# Side-chain edits in a minibinder against a TIGR02646 family protein

The target is a TIGR02646 family protein from Eubacteriales.

Target sequence: MIYIEKSEEPEFLSEFKRKNPDKTYDSEEFAHYRGILTDVLIKEQKGICAYCCGRIKKENVHNEHIEPRNPGKYVSKRSLDYSNLVASCNTIRTCGRKKENKYDSDKFVSPLEQECEKKFIYYGNGTIVGDEYTINLLNLNDYELREARRAVYQQLQHLDKETIKLVYMNEQDEEYQPYYNVIKWYVNG

Starting binder sequence: SEERSEKIARILRRLLDNPGGLSDFDIERLYEVAQRQIEEQEKAGNKKLVKVFKKLAKRLEELMAQ

Backbone model:
């Protein structure tokens, strides 16, 4: 998990909320904006999932509410709150699809919180340890995620840190490398 | 800065002298780094570093052709 520093709210979203103060994410009036929002979120996140840091593209992603739209007994008032919106991969077993409406605001480690990166440790075998509630809720130790992170770790150990920074952590890149959380941990951790 | 660019040139030269362990992806990324340095040094008027990075980019290009 990597901290997502939110950009300024897109003008189309601000204008929609101003013109439609009583409408929500699920309103028909918002339907054609959902794809535009997705494109903004993918770009903001430099092409990686908010939770697993796997590659995301328009074909395999959804708009994810950190506080779910329906978290239990009530309907969230944050459905169009840009500070509550991220892009998550569509993998059924993990991430936003696994989380669904299961959410405890006191226990969940959000990628929108600056300190989130300190809550996780990445082992060379691809295992994540740290905040057990969030790891289990998102199923971040799923076999495929562990194997993907292990493969990244193995490639990095053949390179020195200066080379890793030049190849995998270049600030001018439009996209992060998949599993940038492992790369960042390896260099800094 | 010129000091940072000289460090990058040393790293690239070291890697190209012993390219074992570099993937095709790594080589392509290093080529992009060299090309960006050429542009920056041309804008800065540093003809010496432009020449250095053009030589390094050519060596990287030769590796990519294999």
């Amino acid at each position: 998990m990597i901290y997502i520093e939110k950009s300024e709210e897109p003008e189309f979203l601000s204008e929609f909320k101003r013109k439609n103060p009583d409408k929500t994410y699920d309103s028909e009036e918002f339907a054609h904006y959902r794809g535009i929002l997705t494109d903004v979120l993918i770009k903001e996140q430099k092409g990686i999932c908010a939770y697993c840091c796997g590659r995301i593209k328009k074909e395999n992603v959804h708009n994810e509410h950190i506080e779910p739209r329906n978290p239990g007994k009530y309907v969230s008032k944050r459905s169009l709150d840009y500070s509550n919106l991220v892009a998550s991969c569509n993998t059924i077993r993990t991430c936003g699809r696994k989380k669904e409406n299961k959410y405890d605001s006191d226990k969940f480690v959000s990628p929108l919180e600056q300190e989130c990166e300190k809550k996780f440790i990445y082992y060379g075998n691809g295992t994540i340890v740290g905040d057990e509630y969030t790891i289990n809720l998102l199923n971040l130790n799923d076999y495929e995620l562990r194997e993907a992170r292990r493969a990244v770790y193995q490639q990095l150990q053949h390179l020195d840190k200066e080379t890793i920074k030049l190849v995998y952590m270049n600030e001018q890149d439009e996209e992060y490398q998949p599993y940038y959380n492992v790369i960042k941990w390896y260099v800094n951790g | 800065s010129e000091e940072r660019s000289e460090k990058i040139a040393r790293i690239l030269r070291r890697l190209l002298d012993n390219p074992g362990g570099l993937s095709d992806f790594d080589i392509e990324r290093l080529y992009e780094v060299a090309q960006r340095q050429i542009e920056e040094q041309e804008k800065a008027g540093n003809k010496k570093l432009v020449k250095v990075f053009k030589k390094l980019a050519k060596r990287l290009e030769e590796l990519m052709a294999q």

All structures and outcomes here are computed predictions, and none has been tested by experiment.

## Binder helices 1 and 2

The first variant carries Arg29→Met in binder helix 2. Its parent, the best design so far, is the starting binder, which has no reliable placement on the target and so no assignable contacts. The edit weakens the predicted association. The variant is not placed reliably either, so contacts cannot explain the loss.

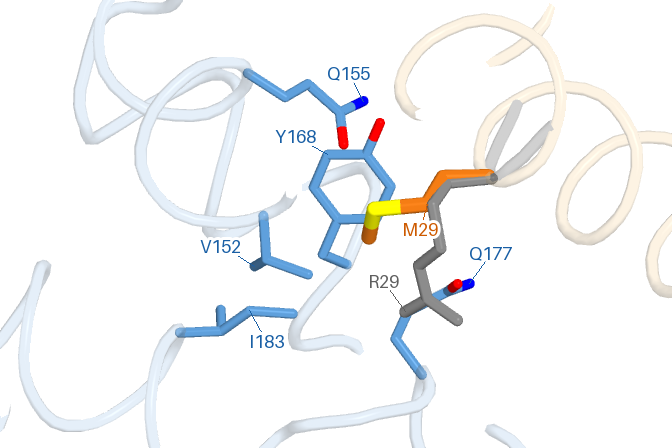
Arg29→Met near target Gln155, Tyr168 and Gln177, with the old binder laid onto the new pose, the old side chain in gray, the new one in orange and target residues in blue. Each close-up shows one of several predicted models, with close polar atoms joined by dashes; the text follows the consensus of the predictions, so the two can differ.

Arg14→Tyr replaces a charged helix 1 residue, also without known contacts, with an aromatic one. The change is predicted to reduce affinity. The binding mode remains undefined, and the cause is unclear.

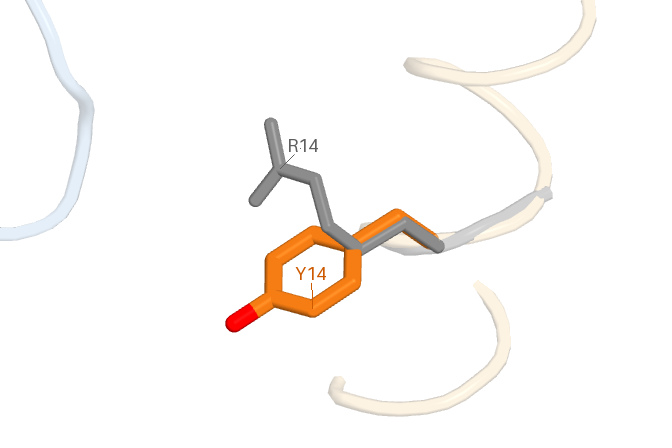
Arg14→Tyr, with the old binder laid onto the new pose and no target residue close enough to draw.

Lys7→Tyr, Ser23→Asp and Leu30→Met alter helix 1, the following loop and helix 2 of the same unplaced parent. Computationally, this variant binds less favorably. It too lacks a dependable pose, and no single edit can be blamed.

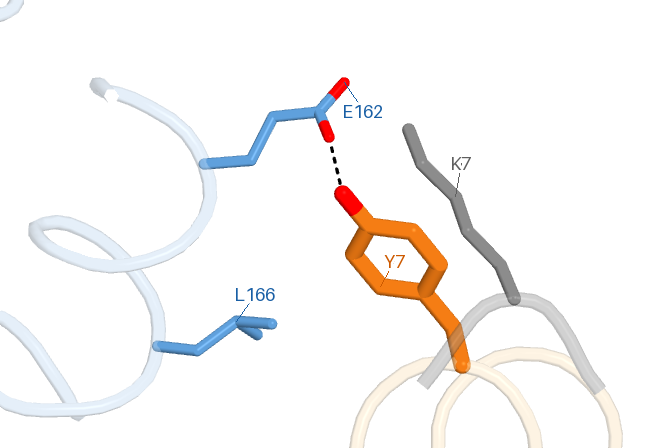
Lys7→Tyr near target Glu162 and Leu166.

Ile11→Thr and Leu15→Ile in helix 1 accompany Arg36→Gln in helix 2, again at positions with no assignable contacts. Together they are expected to improve binding, and the variant becomes the parent. A defined interface now appears: binder Thr11 rests on target Leu166, binder Ile15 on target Thr163, and binder Gln36 hydrogen-bonds to target Asn170 while lying against Gln172. Both helices plausibly help to fix the pose, although the individual contributions are unresolved.

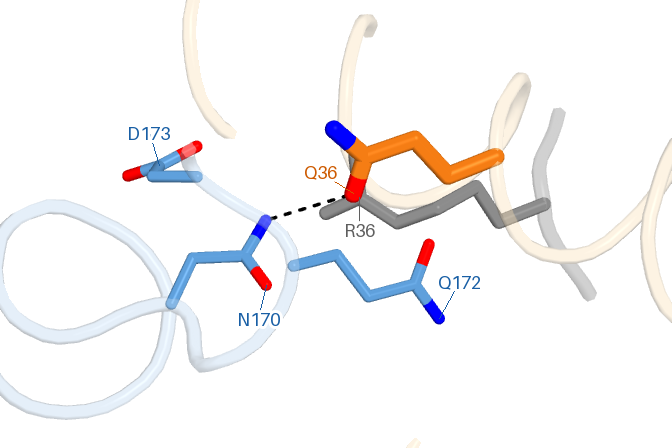
Arg36→Gln beside target Asn170, Gln172 and Asp173.

## Helix 2 and the target surface from Gln155 to Asp173

Val33→Ile enlarges a binder residue that sits on target Leu166, while Gln36→Ile removes the amide that engages target Asn170 and Gln172. The pair weakens the modelled association. Binder Ile33 still meets Leu166 and binder Asp26 gains contact with target Tyr168, but Ile36 only grazes Gln172. Isoleucine's side chain cannot hydrogen-bond to Asn170, which is a likely cause, though neither edit is tested alone.

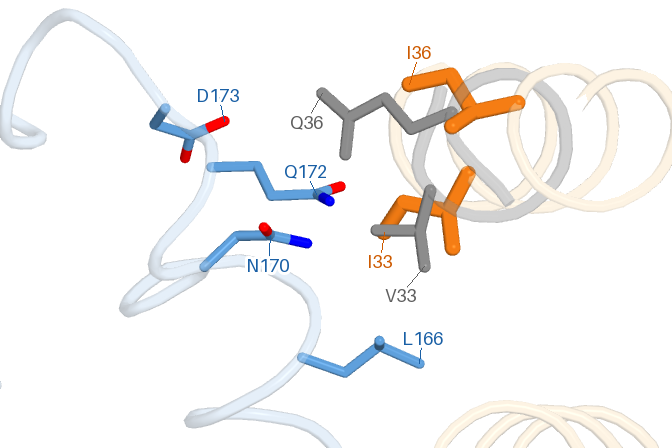
Val33→Ile and Gln36→Ile with target Leu166, Asn170, Gln172 and Asp173.

The next variant combines Arg4→Thr, Phe25→Tyr and Arg29→Gln. In the parent, Arg4 forms a salt bridge with target Glu171, and Phe25 lies against target Val167 and Tyr168. Arg29 forms a salt bridge with target Asp173, packs against Val167 and hydrogen-bonds to its backbone. The combination is predicted to lower affinity, and the pose becomes unreliable. Removing positive charge opposite acidic target residues may be responsible, but the added tyrosine hydroxyl could also contribute.

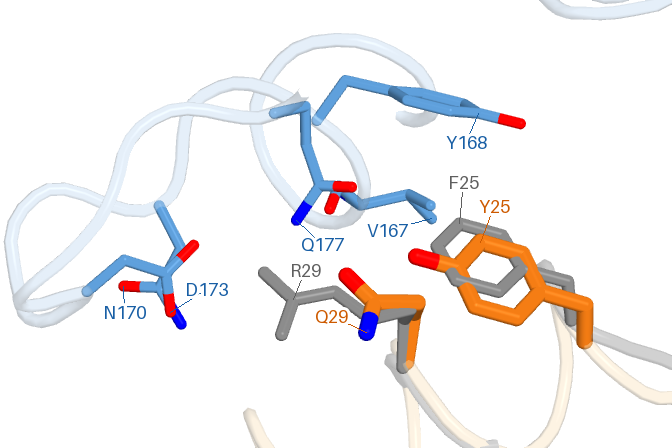
Arg29→Gln and Phe25→Tyr near target Val167, Tyr168 and Asp173, with the variant laid onto the parent's pose.

Gly21→Ile changes a binder loop residue that only brushes target Gln155, His158 and Leu159. It comes with Asp26→Gln in helix 2, where the aspartate hydrogen-bonds to target Gln155 and Tyr168 and contacts Val167. Computationally, the variant binds more favorably than the parent, and both edits are carried forward. Gln26 keeps the Tyr168 and Val167 interactions and now bonds to the backbone of Gln155. Binder Ile21 makes no persistent contact, while Thr11 gains one with target Glu162. A longer side chain at 26 may fit this partly hydrophobic site better, or the loss of glycine may stiffen the loop.

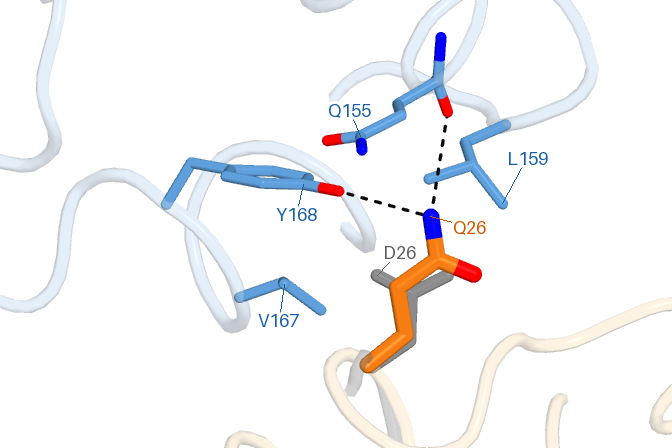
Asp26→Gln among target Gln155, Leu159, Val167 and Tyr168.

Gln26→Val, Arg29→Gly and Leu30→Trp alter the middle of helix 2. They replace the glutamine just described, the arginine paired with target Asp173, and a leucine lying across target Leu166 and Val167. These edits are expected to weaken binding severely, and no reliable pose remains. The damage may be cumulative: valine has little reach, glycine loses the salt bridge and tends to destabilize helices, and tryptophan may be too bulky.

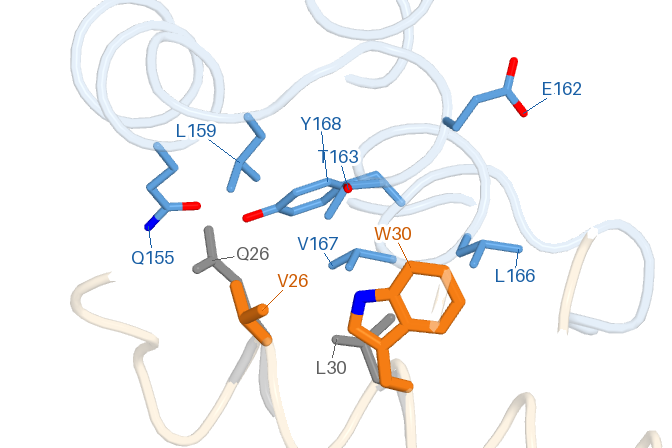
Gln26→Val and Leu30→Trp near target Gln155, Leu166, Val167 and Tyr168, with the variant laid onto the parent's pose.

Gln26→Met, on its own, removes the amide that bonds to target Gln155 and Tyr168. The predicted association is essentially unchanged, and the parent is retained. Methionine lies against target Leu159 and Val167, so hydrophobic contact appears able to compensate for the lost hydrogen bonds.

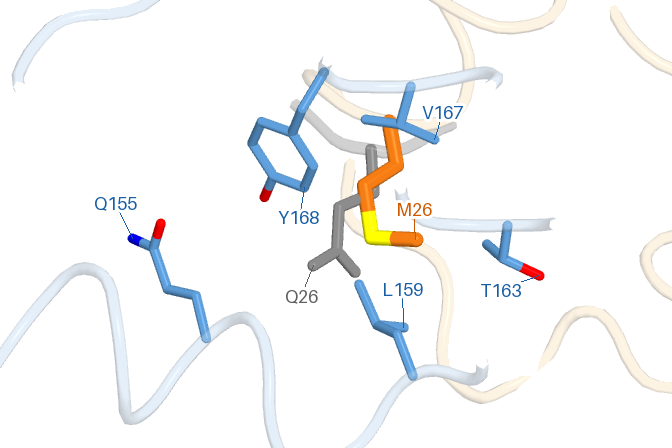
Gln26→Met among target Gln155, Leu159, Val167 and Tyr168.

## The contact face and its periphery

Leu12→Glu puts a charge on a helix 1 residue that contacts target Leu166. The predicted result is a large drop in affinity, and the binder loses its defined pose. A carboxylate is probably costly in this nonpolar setting, and it may also disturb packing between the binder's own helices.

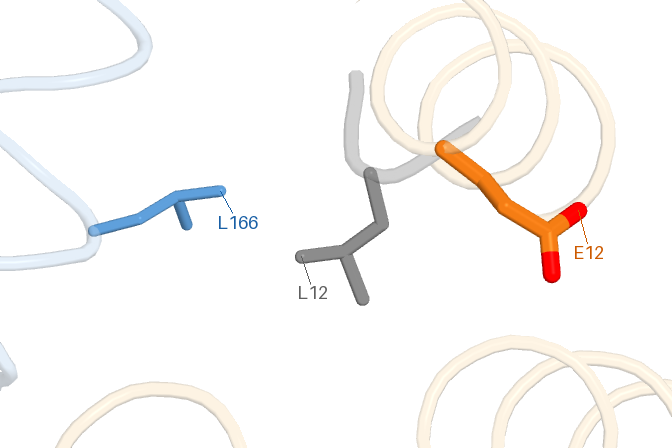
Leu12→Glu near target Leu166, with the variant laid onto the parent's pose.

Ile15→Leu, Gln26→Glu and Leu60→Phe are made together. Binder Ile15 contacts target Thr163, Gln26 engages target Gln155, Val167 and Tyr168, and Leu60 in helix 3 has no lasting target contact. Computationally, the variant binds comparably to the parent, which stays in place. Leu15 still meets Thr163, Glu26 keeps the same partners with hydrogen bonds to Gln155 and Tyr168, and Phe60 remains off the interface. Binder Thr11 loses contact with target Glu162, and binder Leu12 with target Leu166. The edits may be individually mild or may offset one another.

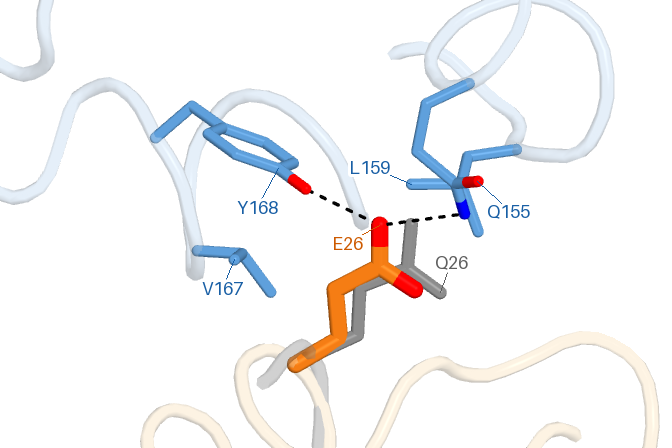
Gln26→Glu among target Gln155, Leu159, Val167 and Tyr168.

Arg4→Gln neutralizes the helix 1 residue that pairs with target Glu171. It is expected to leave binding about as is, and is not adopted. Gln4 makes no stable target contact, so the salt bridge seems dispensable, perhaps because water competes for it at the interface edge.

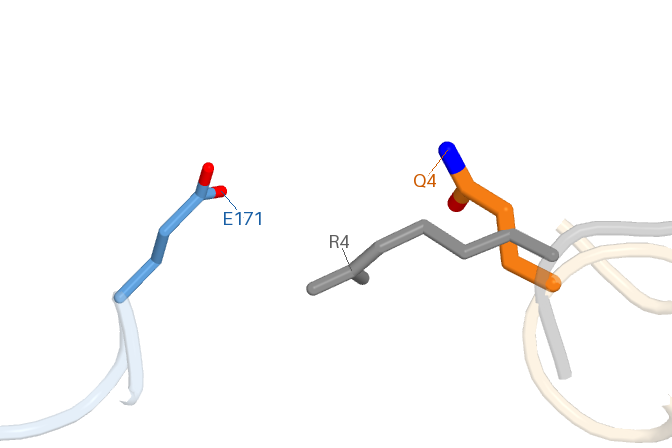
Arg4→Gln near target Glu171.

Glu39→Ala in helix 2 and Glu61→Arg in helix 3 replace binder residues with no sustained target contact. They do not appreciably alter the modelled association, and the parent stands. Neither new residue engages the target, which probably explains why the added net positive charge has little effect.

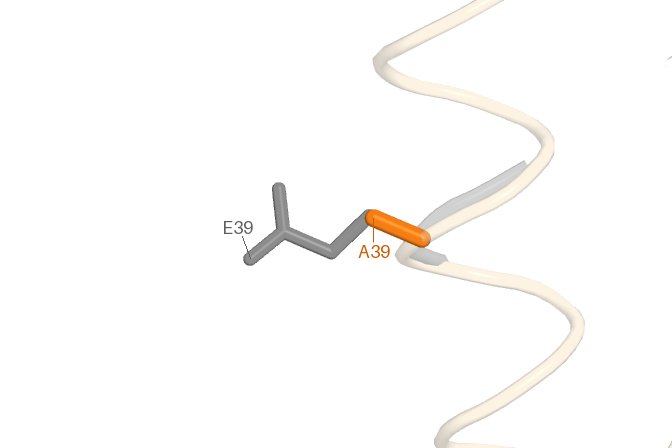
Glu39→Ala, with no target residue close enough to draw.

## Positions facing target Asp173 and Thr163, and the binder scaffold

Arg29→Gln now appears alone, replacing the arginine that contacts target Val167, bonds to its backbone and pairs with Asp173. The change is predicted to reduce affinity sharply, and the pose is no longer reliable. Glutamine is polar but shorter and uncharged, which suggests that this site needs arginine's reach and charge. This edit alone could account for the earlier loss in the variant carrying Thr4 and Tyr25.

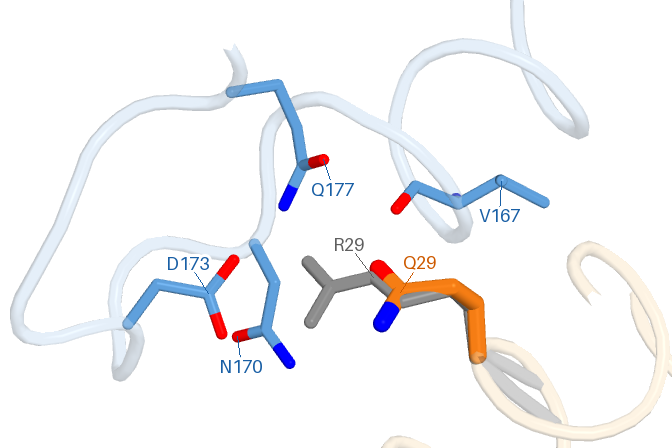
Arg29→Gln near target Val167, Asn170, Asp173 and Gln177, with the variant laid onto the parent's pose.

Ile15→Asn places an amide where a nonpolar binder side chain rests on target Thr163. Computationally, the variant binds far more favorably, and it becomes the parent. Asn15 keeps the contact and adds a hydrogen bond to Thr163, plausibly supplying a polar partner that neither isoleucine nor leucine can offer. Helix 1 also appears to settle differently: binder Lys7 now lies against target Glu162 and binder Thr11 against Thr163, while Leu12 leaves target Leu166. That contact is thus dispensable, so the harm from Glu12 more likely reflects its charge or an effect on the fold.

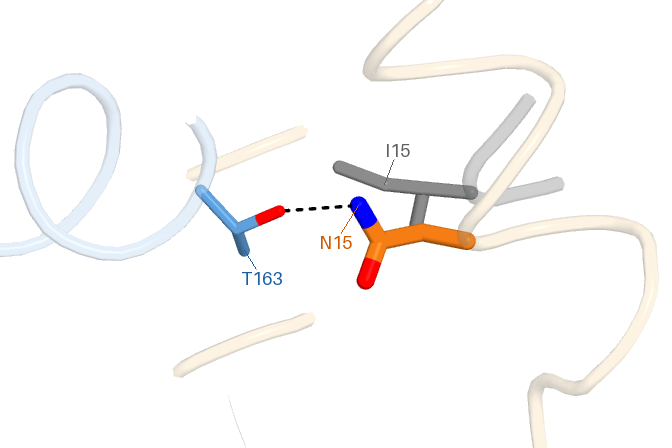
Ile15→Asn beside target Thr163.

Ile38→Val in helix 2 and Lys58→Arg in helix 3 are conservative edits at binder positions that make no regular contact with the target. They are expected to leave binding essentially as is, and are not kept. Both new residues stay off the interface, consistent with the neutral outcome.

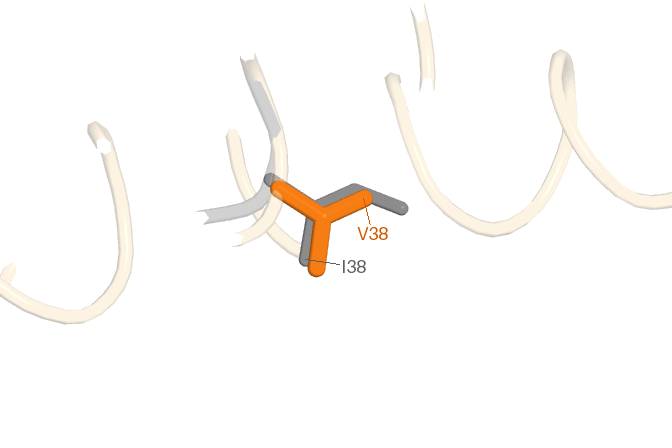
Ile38→Val, with no target residue close enough to draw.

## What the predictions favor

The best design overall carries Ile11→Thr, Leu15→Asn, Gly21→Ile, Asp26→Gln and Arg36→Gln. It has a confidently modelled interface and is predicted to bind far better than the starting binder.

Final binder sequence: SEERSEKIARTLRRNLDNPGILSDFQIERLYEVAQQQIEEQEKAGNKKLVKVFKKLAKRLEELMAQ

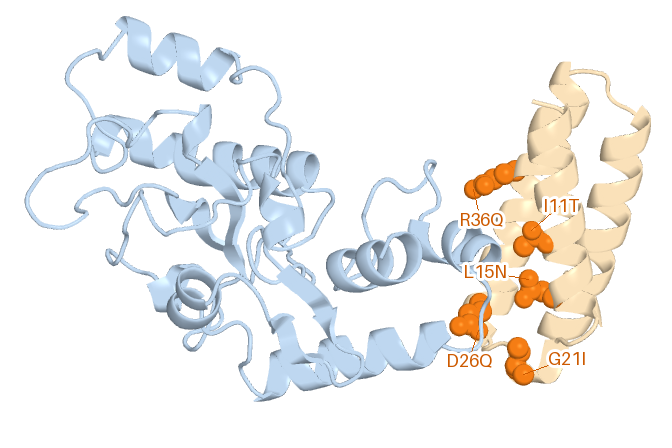
The whole final complex, with the target in pale blue, the binder in pale orange and side chains that differ from the start as orange spheres.

The predictions favor a nonpolar center, in which binder Ile8, Thr11, Phe25, Leu30 and Val33 cover target Leu166, Val167 and Tyr168, surrounded by matched polar groups. The clearest single-edit evidence supports arginine at binder position 29, facing target Asp173 and the Val167 backbone, and asparagine at 15, hydrogen-bonding to target Thr163. Glutamine at 36, opposite target Asn170, is supported only by combined edits. Position 26 accepts a long, flexible side chain, either polar or nonpolar, near target Gln155, Leu159 and Tyr168.

In the final model, binder Lys7 and Arg14 also form salt bridges with target Glu162 and Asp160, respectively, and binder Ile21 rests on target His158. The predictions argue against a negative charge at binder position 12 and against replacing Arg29. Less certainly, they disfavor a nonpolar residue at 36 and a bulky one at 30. Edits at position 4 or away from the contact face offer no predicted gain.